# Designing a minibinder against a Nitrospira macro domain

The target is a macro domain-containing protein from Nitrospira.

Target sequence: MRVLEAHGDLWDVHAQGSWIAITTNGVIRTNGHGVMGAGLAKQAADRFPSLPSLLGTHLRRFGNIPTSIPSMRIMTLPTKHHFRTASDLALIQNSLQHIQLILTRERIDRLYCPHPGCGLGQLSWQQVRAVIVHVVDHRFLFLHSTA

Starting binder sequence: MKKLRKFFEKLIKKVPKFKKELEKIVDDFFDEMEKAEKSGSKEKKKKALLKFVKRLAKLEEKNKKDKDFEKFMDEASKKGIKELEKKLIKIQKN

Co-folded model of the target and the binder:
Amino acid sequence: MRVLEAHGDLWDVHAQGSWIAITTNGVIRTNGHGVMGAGLAKQAADRFPSLPSLLGTHLRRFGNIPTSIPSMRIMTLPTKHHFRTASDLALIQNSLQHIQLILTRERIDRLYCPHPGCGLGQLSWQQVRAVIVHVVDHRFLFLHSTA
Amino acid sequence: MKKLRKFFEKLIKKVPKFKKELEKIVDDFFDEMEKAEKSGSKEKKKKALLKFVKRLAKLEEKNKKDKDFEKFMDEASKKGIKELEKKLIKIQKN
Repeated sequence: MRVLEAHGDLWDVHAQGSWIAITTNGVIRTNGHGVMGAGLAKQAADRFPSLPSLLGTHLRRFGNIPTSIPSMRIMTLPTKHHFRTASDLALIQNSLQHIQLILTRERIDRLYCPHPGCGLGQLSWQQVRAVIVHVVDHRFLFLHSTA
Repeated sequence: MKKLRKFFEKLIKKVPKFKKELEKIVDDFFDEMEKAEKSGSKEKKKKALLKFVKRLAKLEEKNKKDKDFEKFMDEASKKGIKELEKKLIKIQKN
């Protein structure tokens, strides 16, 4: 099986009506909000100011696992246990496995994803792709940023 | 698991056009899950769950415009898949 990949901007496909994944970590601030302070997560929080509060509530109730937010067409994709650490390959694998069930539950036929754990997460896409090829399916499409 | 199996079996009766395919998908899943439970393997349990969901998703892709299949998937999603998600969460925590 192959991982589906393309070039594009996550926010462009989101504006066109598609679901996108936002990489997240497991930390809850004292005010109950999740930490969405950098990168794609910060971009999401800027566009959806209620998102950090929703993430924090979810993390407190269920732990560091994915959730869907249909009103925003956003899927959270946990890649780190803490925002200061490197991304965790096992966590990424478990998150994507869980998202398969959420896609079926929500009847979502395509999820556009960043390269989880790359960049600030300190993993290469080659490392991540080798793991996730076993746990994703035709509904996942991973977008390379274009400059 | 026995209650969840009966749920899917009852739901399949409502969609006779897809009965043969869905019965095989459901029977394979519950048989594989039963073996995984006897072995105690968390990885076999996860594989059975993911295989089941993947087979349903492929069938859904083929039958997107069929109203009876859409009704089946709506009911399967609200109760059946939601319960399986709870099981996956427990497997991944332990």

All structures and changes in binding described here are predictions, not measurements.

## Binder helix 4 at the target's His98 and Arg105

The first mutant, Glu85→Lys, is predicted to be strongly destabilizing for binding. In the starting design, our baseline, the binder's Glu85 lies on helix 4. It rests against the target's His98, hydrogen bonds to it and forms a salt bridge with the target's Arg105. Lysine reverses the charge, which probably turns attraction to Arg105 into repulsion, and no reliable complex emerges.

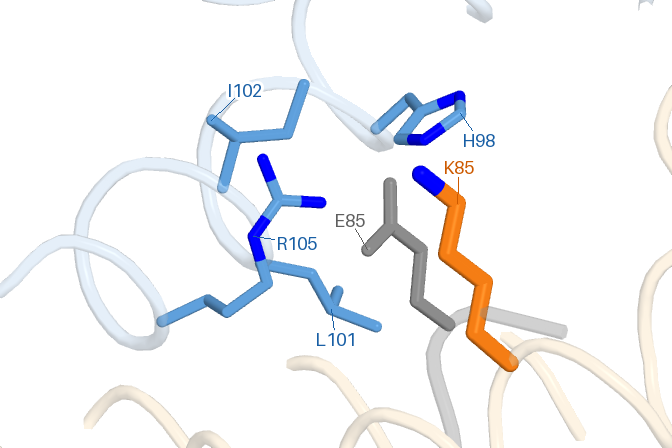
Glu85→Lys overlaid on the baseline pose near the target's His98 and Arg105, with the old side chain gray, the new one orange and target residues blue. These views use one predicted model apiece and draw its polar contacts as dashes; the description keeps to bonds found in a majority of the models.

Glu85→Asp makes predicted binding much weaker. Aspartate keeps the negative charge but is a methylene group shorter, and the binder's placement becomes uncertain. Charge alone is evidently insufficient: the carboxylate may need glutamate's length to reach both His98 and Arg105 on the target.

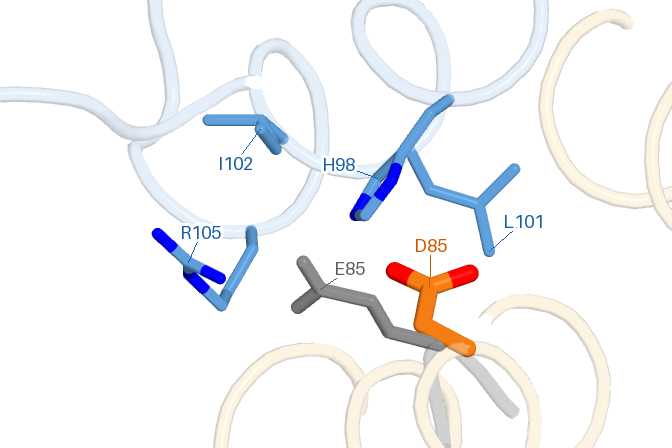
Glu85→Asp overlaid on the baseline pose, with the target's His98, Leu101, Ile102 and Arg105.

Computed affinity for the target after Ser77→His is greatly reduced. The binder's Ser77, also on helix 4, hydrogen bonds to the backbone of the target's Thr104 and lies against Arg105. The mutant has no dependable pose, perhaps because a rigid, polar ring fits poorly so near the target's main chain.

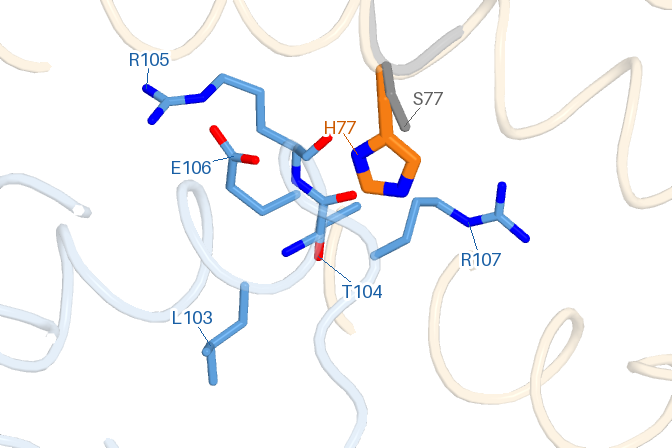
Ser77→His overlaid on the baseline pose, with the target's Thr104, Arg105 and Arg107.

With Glu61→Lys, Glu70→Asp and Glu85→Gln together, the binder's modelled hold on the target loosens sharply. In the baseline, Glu61 on helix 3 only grazes the target's His138, while Glu70 on helix 4 pairs with the target's Arg107. Glutamine at 85 keeps the length but gives up the charge that attracts Arg105. That is a plausible reason why no convincing complex forms, though the mutations cannot be judged separately.

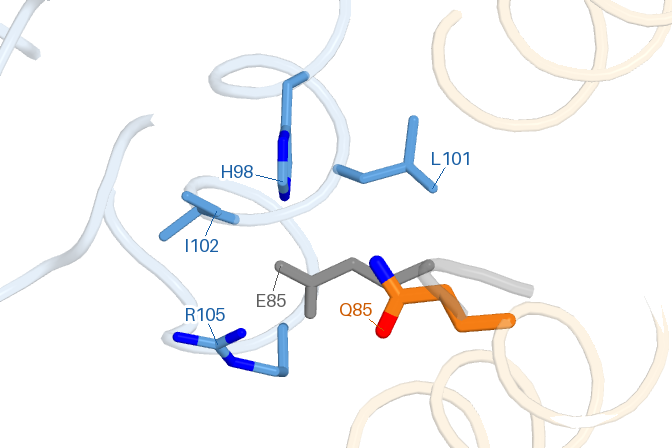
Glu85→Gln overlaid on the baseline pose, with the target's His98 and Arg105.

Computed for Ser77→Leu: essentially unaltered binding to the target. Leucine gives up serine's hydrogen bond and instead nestles against the target's Thr104, Arg105 and Arg107. Elsewhere, the binder's Glu70 trades its salt bridge to Arg107 for a backbone hydrogen bond, and Glu85 and Leu88 gain packing, while Lys46 loses the target's Asn94 and Ala57 loses Arg139. Gains and losses appear to cancel, and the baseline keeps serine. This position can thus take a larger side chain, at least a nonpolar one.

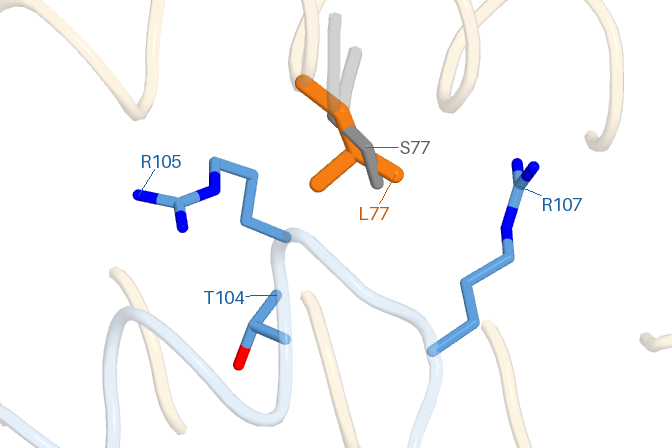
Ser77→Leu beside the target's Thr104, Arg105 and Arg107.

Introduced into the binder, Leu84→Phe gives a predicted affinity that is severely compromised. Leu84, on helix 4, only brushes the target's Leu101, so its contacts do not explain why the pose becomes unreliable. The ring might crowd the interface or disturb the binder's own packing.

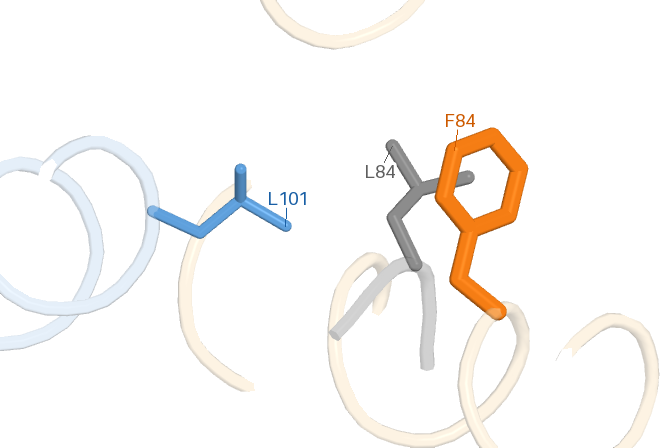
Leu84→Phe overlaid on the baseline pose, with the target's Leu101.

The Met73→Glu mutation is computed to destabilize binding greatly. The binder's Met73, on helix 4, lies against the target's Arg107. An acid beside an arginine looks attractive, yet no settled complex results. Arg107 already pairs with the binder's Glu60, Glu70 and Asp74, so more negative charge may crowd these acids while removing useful nonpolar contact.

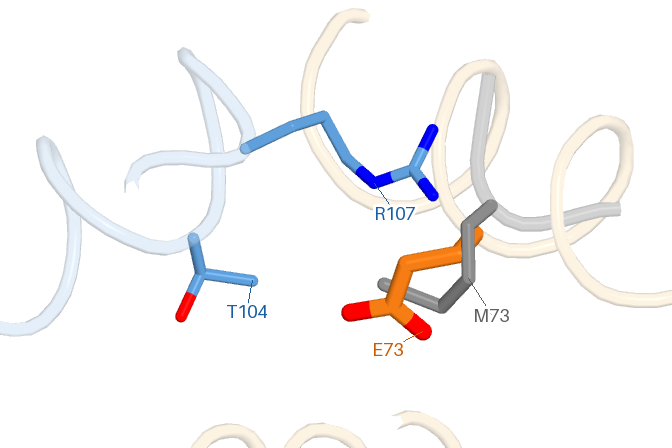
Met73→Glu overlaid on the baseline pose, with the target's Thr104 and Arg107.

Glu85→Leu makes binding far weaker in the prediction. Leucine could in principle cover the target's His98, but it can neither hydrogen bond to it nor pair with Arg105. The binder finds no clear position, suggesting that nonpolar bulk cannot replace these polar interactions.

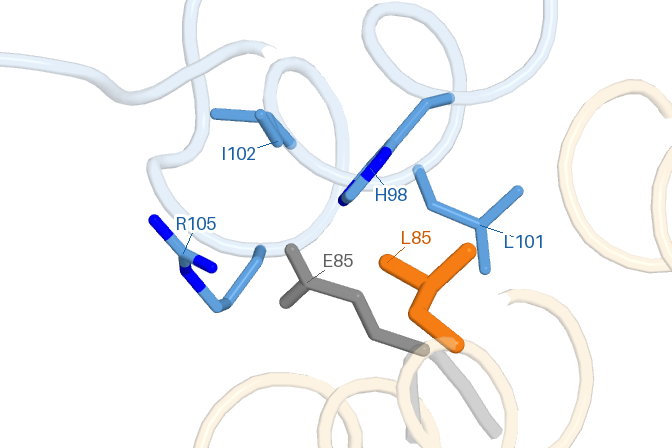
Glu85→Leu overlaid on the baseline pose, with the target's His98, Leu101 and Arg105.

Expected affinity after Ser77→Glu is much reduced. Despite the target's nearby Arg105 and Arg107, the mutant has no trustworthy pose. Taken with histidine and leucine, this suggests that a larger polar group is hard to accommodate where serine meets the backbone of the target's Thr104. The starting design remains the baseline.

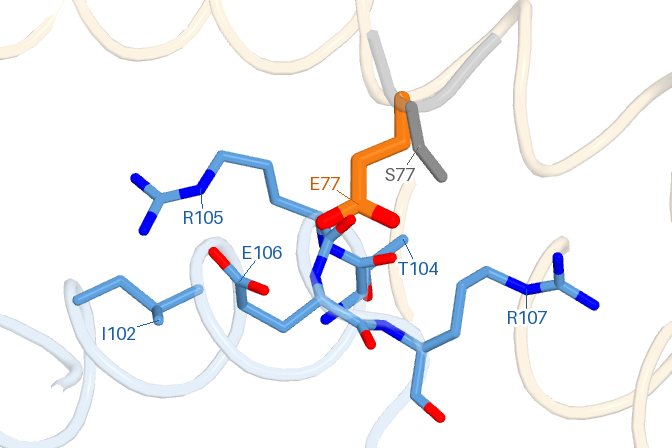
Ser77→Glu overlaid on the baseline pose, with the target's Thr104, Arg105 and Arg107.

## Along the target helix from Asn94 to Arg105

With Leu88→Phe, the predicted hold on the target tightens greatly. Leu88, on the binder's helix 4, sits against the target's His98 and Leu101. Phenylalanine keeps both contacts and extends to Gln97, although the binder's Gln92 loses its hydrogen bond to the backbone of the target's Asn94. The broad ring probably covers this face of the target helix more completely. This mutant becomes the baseline.

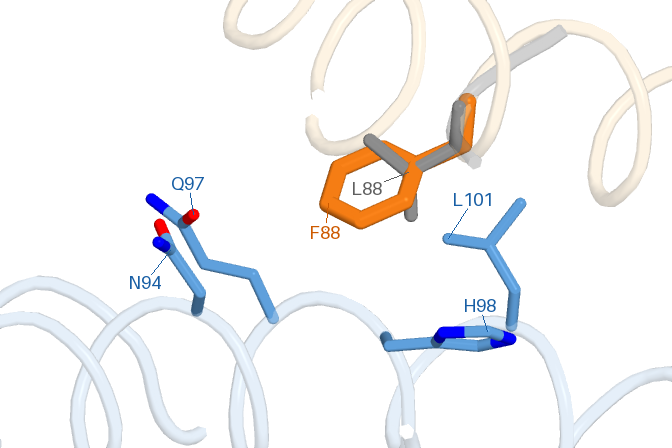
Leu88→Phe beside the target's Asn94, Gln97, His98 and Leu101.

Computed for Lys46→Glu, Glu61→Asn and Ser77→Lys together: far weaker binding to the target. In the new baseline, Lys46 and Glu61 on helix 3 hydrogen bond to the target's Gln97 and His138 respectively, and Ser77 rests on Arg105. The mutant cannot be placed with confidence. Lysine at 77 would bring positive charge close to the target's arginines, but either helix 3 mutation could also be responsible.

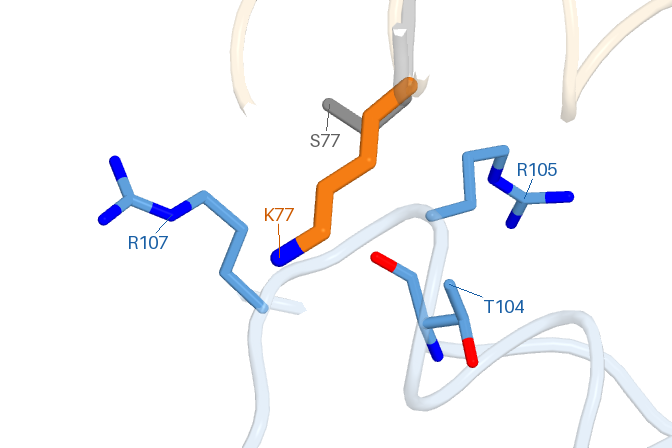
Ser77→Lys beside the target's Thr104, Arg105 and Arg107.

Introduced into this baseline, Glu85→Ala leaves the modelled affinity badly compromised. Alanine suits a helix and is too small to clash, but it cannot reproduce glutamate's links to the target's His98 and Arg105. The lack of a reliable pose therefore suggests that those links matter even with Phe88 present.

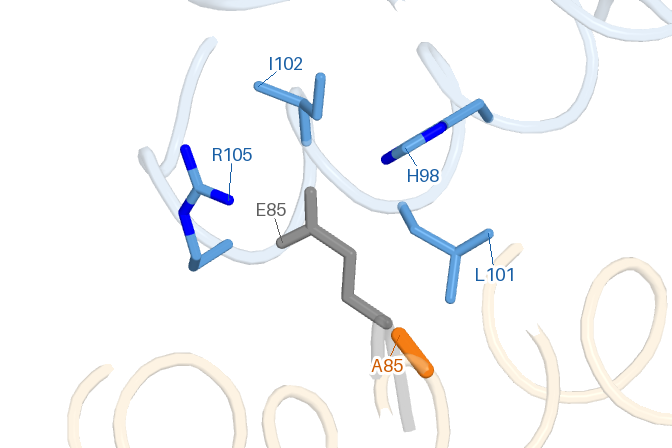
Glu85→Ala overlaid on the baseline pose, with the target's His98 and Arg105.

The Phe88→Gln mutant is predicted to be highly destabilizing for binding. A flexible amide replaces the ring that covers the target's Gln97, His98 and Leu101, and the complex becomes ill defined. Since leucine supports a pose and phenylalanine is favored over it, this site appears to reward nonpolar surface.

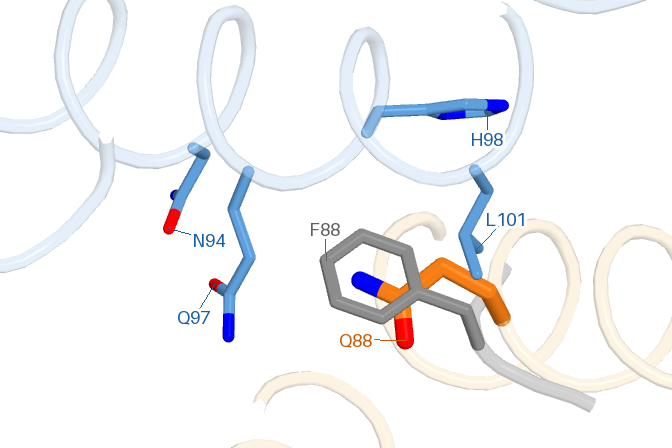
Phe88→Gln beside the target's Gln97, His98 and Leu101.

Glu85→Asn makes computed binding much weaker. Asparagine can form hydrogen bonds, but it is short and neutral, and again no credible pose appears. Every replacement tried here lacks glutamate's reach, its negative charge or both, so bridging the target's His98 and Arg105 probably takes the combination.

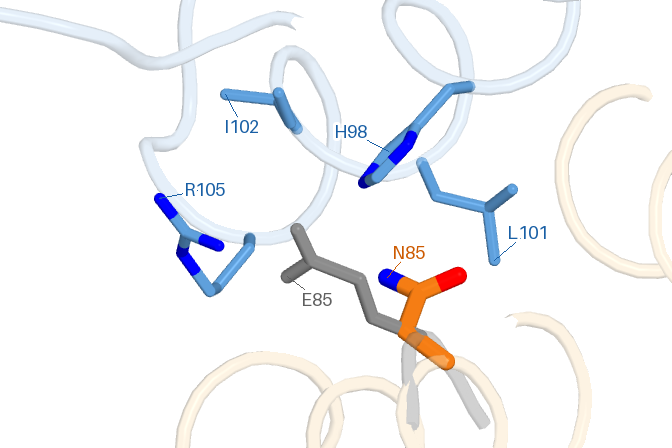
Glu85→Asn overlaid on the baseline pose, with the target's His98 and Arg105.

## Binder helices 3 and 4 at the target's loops

Predicted affinity for the target after Lys54→Arg is improved. Lys54, on the binder's helix 3, lies against Asp137 in a target loop. Arginine keeps that contact and adds a hydrogen bond to the target's Gln100. Its longer reach and broad guanidinium group may let it span loop and helix without changing the charge. Arg54 joins Phe88 in the baseline.

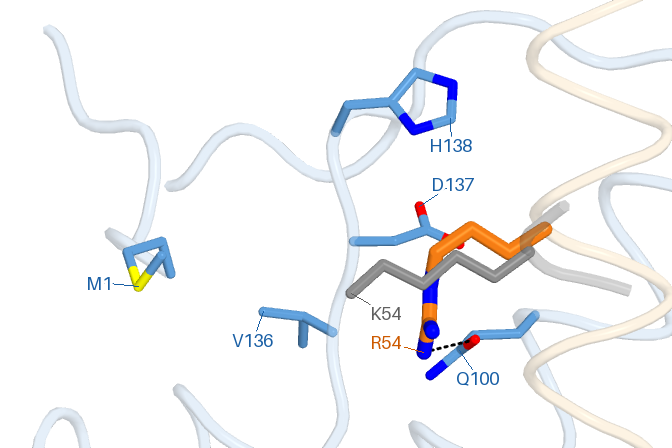
Lys54→Arg beside the target's Gln100, Asp137 and His138.

With Val53→Ala, Glu60→Arg and Asp74→Lys, the expected hold on the target loosens drastically. The binder's Val53, on helix 3, fits against the target's Leu101 and Thr104, and its backbone hydrogen bonds to Thr104. Glu60 and Asp74 both form salt bridges with the target's Arg107. The mutant trims the nonpolar contact and turns both acids into bases. Any of these changes could explain its uncertain pose.

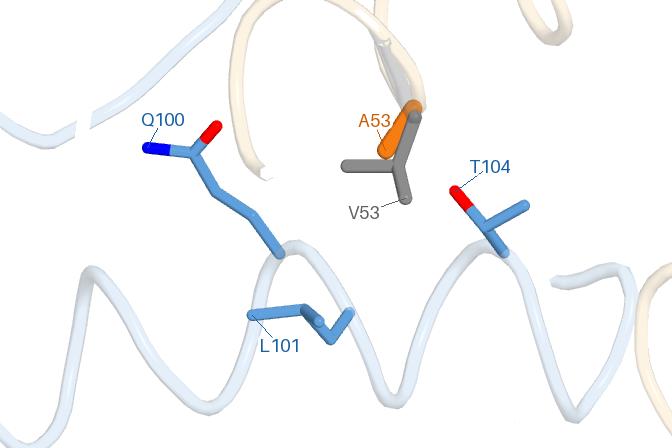
Val53→Ala overlaid on the baseline pose, with the target's Gln100, Leu101 and Thr104.

Computed for Glu70→Asp, Asp74→Glu and Lys93→Arg together: tighter binding to the target. Both helix 4 acids change length yet keep their salt bridges to the target's Arg107, while the binder's Glu60 stops packing against it. At the end of helix 4, Lys93 has no lasting contact, whereas Arg93 hydrogen bonds to the backbone of the target's Phe62. That bond may help, but no single mutation can be credited. All three enter the baseline.

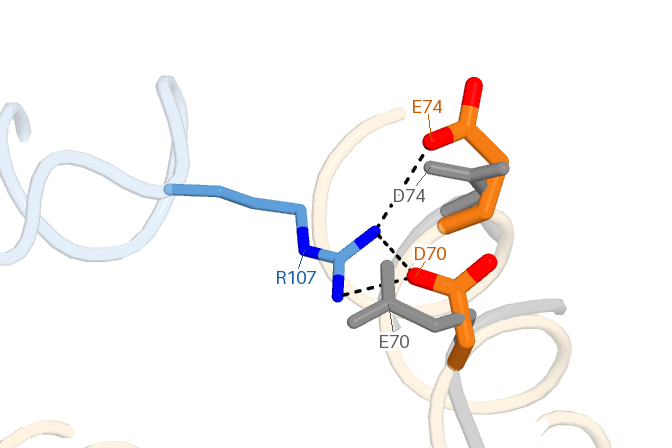
Glu70→Asp and Asp74→Glu beside the target's Arg107.

Introduced together, Lys58→Phe, Met73→Gln and Arg93→Ala give a predicted affinity that is heavily compromised. In the baseline, Lys58 on helix 3 lies against the target's His138, Met73 lies against Arg107, and Arg93 bonds to the Phe62 backbone. None of the replacements keeps a steady contact. The binder also shifts, losing the links from its Lys46, Val53 and Arg54 to the target's Gln97, Thr104 and Asp137 respectively. The effects cannot be separated, although both polar replacements tried at 73 occur in disfavored mutants.

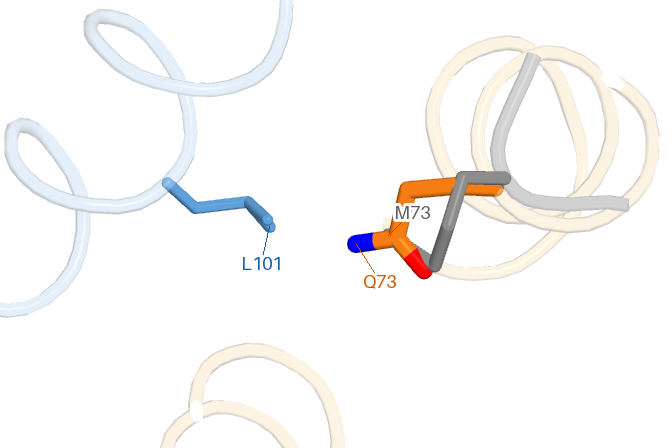
Met73→Gln, with the earlier binder overlaid on the new pose and the target's Leu101 shown.

## The whole interface

The best design carries Lys54→Arg, Glu70→Asp, Asp74→Glu, Leu88→Phe and Lys93→Arg. Its interface is modelled with confidence, and it is predicted to bind far better than the starting design.

Final binder sequence: MKKLRKFFEKLIKKVPKFKKELEKIVDDFFDEMEKAEKSGSKEKKKKALLKFVRRLAKLEEKNKKDKDFDKFMEEASKKGIKELEKKFIKIQRN

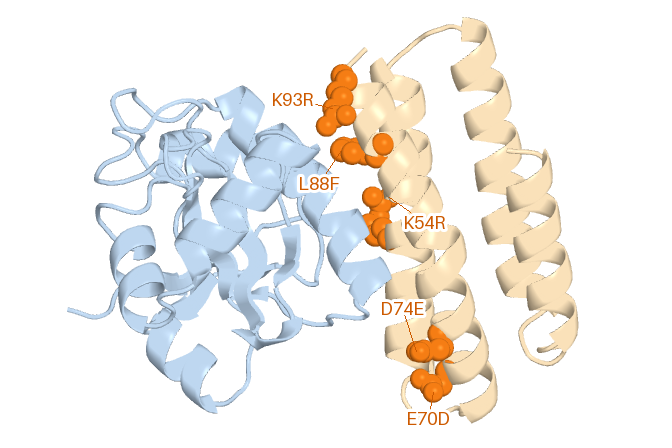
The final complex, with the target pale blue, the binder pale orange and the side chains that differ from the start as orange spheres.

The predictions favor a binder that covers the target helix around Leu101 with nonpolar side chains and meets the target's arginines with acids. The clearest preferences are glutamate at binder position 85, spanning the target's His98 and Arg105, and phenylalanine at 88, over Gln97, His98 and Leu101. The binder's Leu50, Val53, Ile81 and Ile89 extend this cover, though none is tested alone.

Around the target's Arg107, the favored design has acids at binder positions 60, 70 and 74, with some freedom of length at the latter two, and methionine at 73. Position 77 accepts serine or leucine. Arginine is favored at 54, beside the target's Asp137, although its hydrogen bond to Gln100 does not persist in the final model. Arginine at 93 reaches the target's Phe62 backbone, but its benefit is not isolated.

The predictions argue against shortening, neutralizing or reversing the acid at binder position 85, and against glutamine at 88, phenylalanine at 84, histidine or glutamate at 77, and glutamate at 73. An arginine on the target does not make every nearby position suitable for an acid: the predictions favor negative charge where it already forms a salt bridge, with uncharged side chains packing alongside.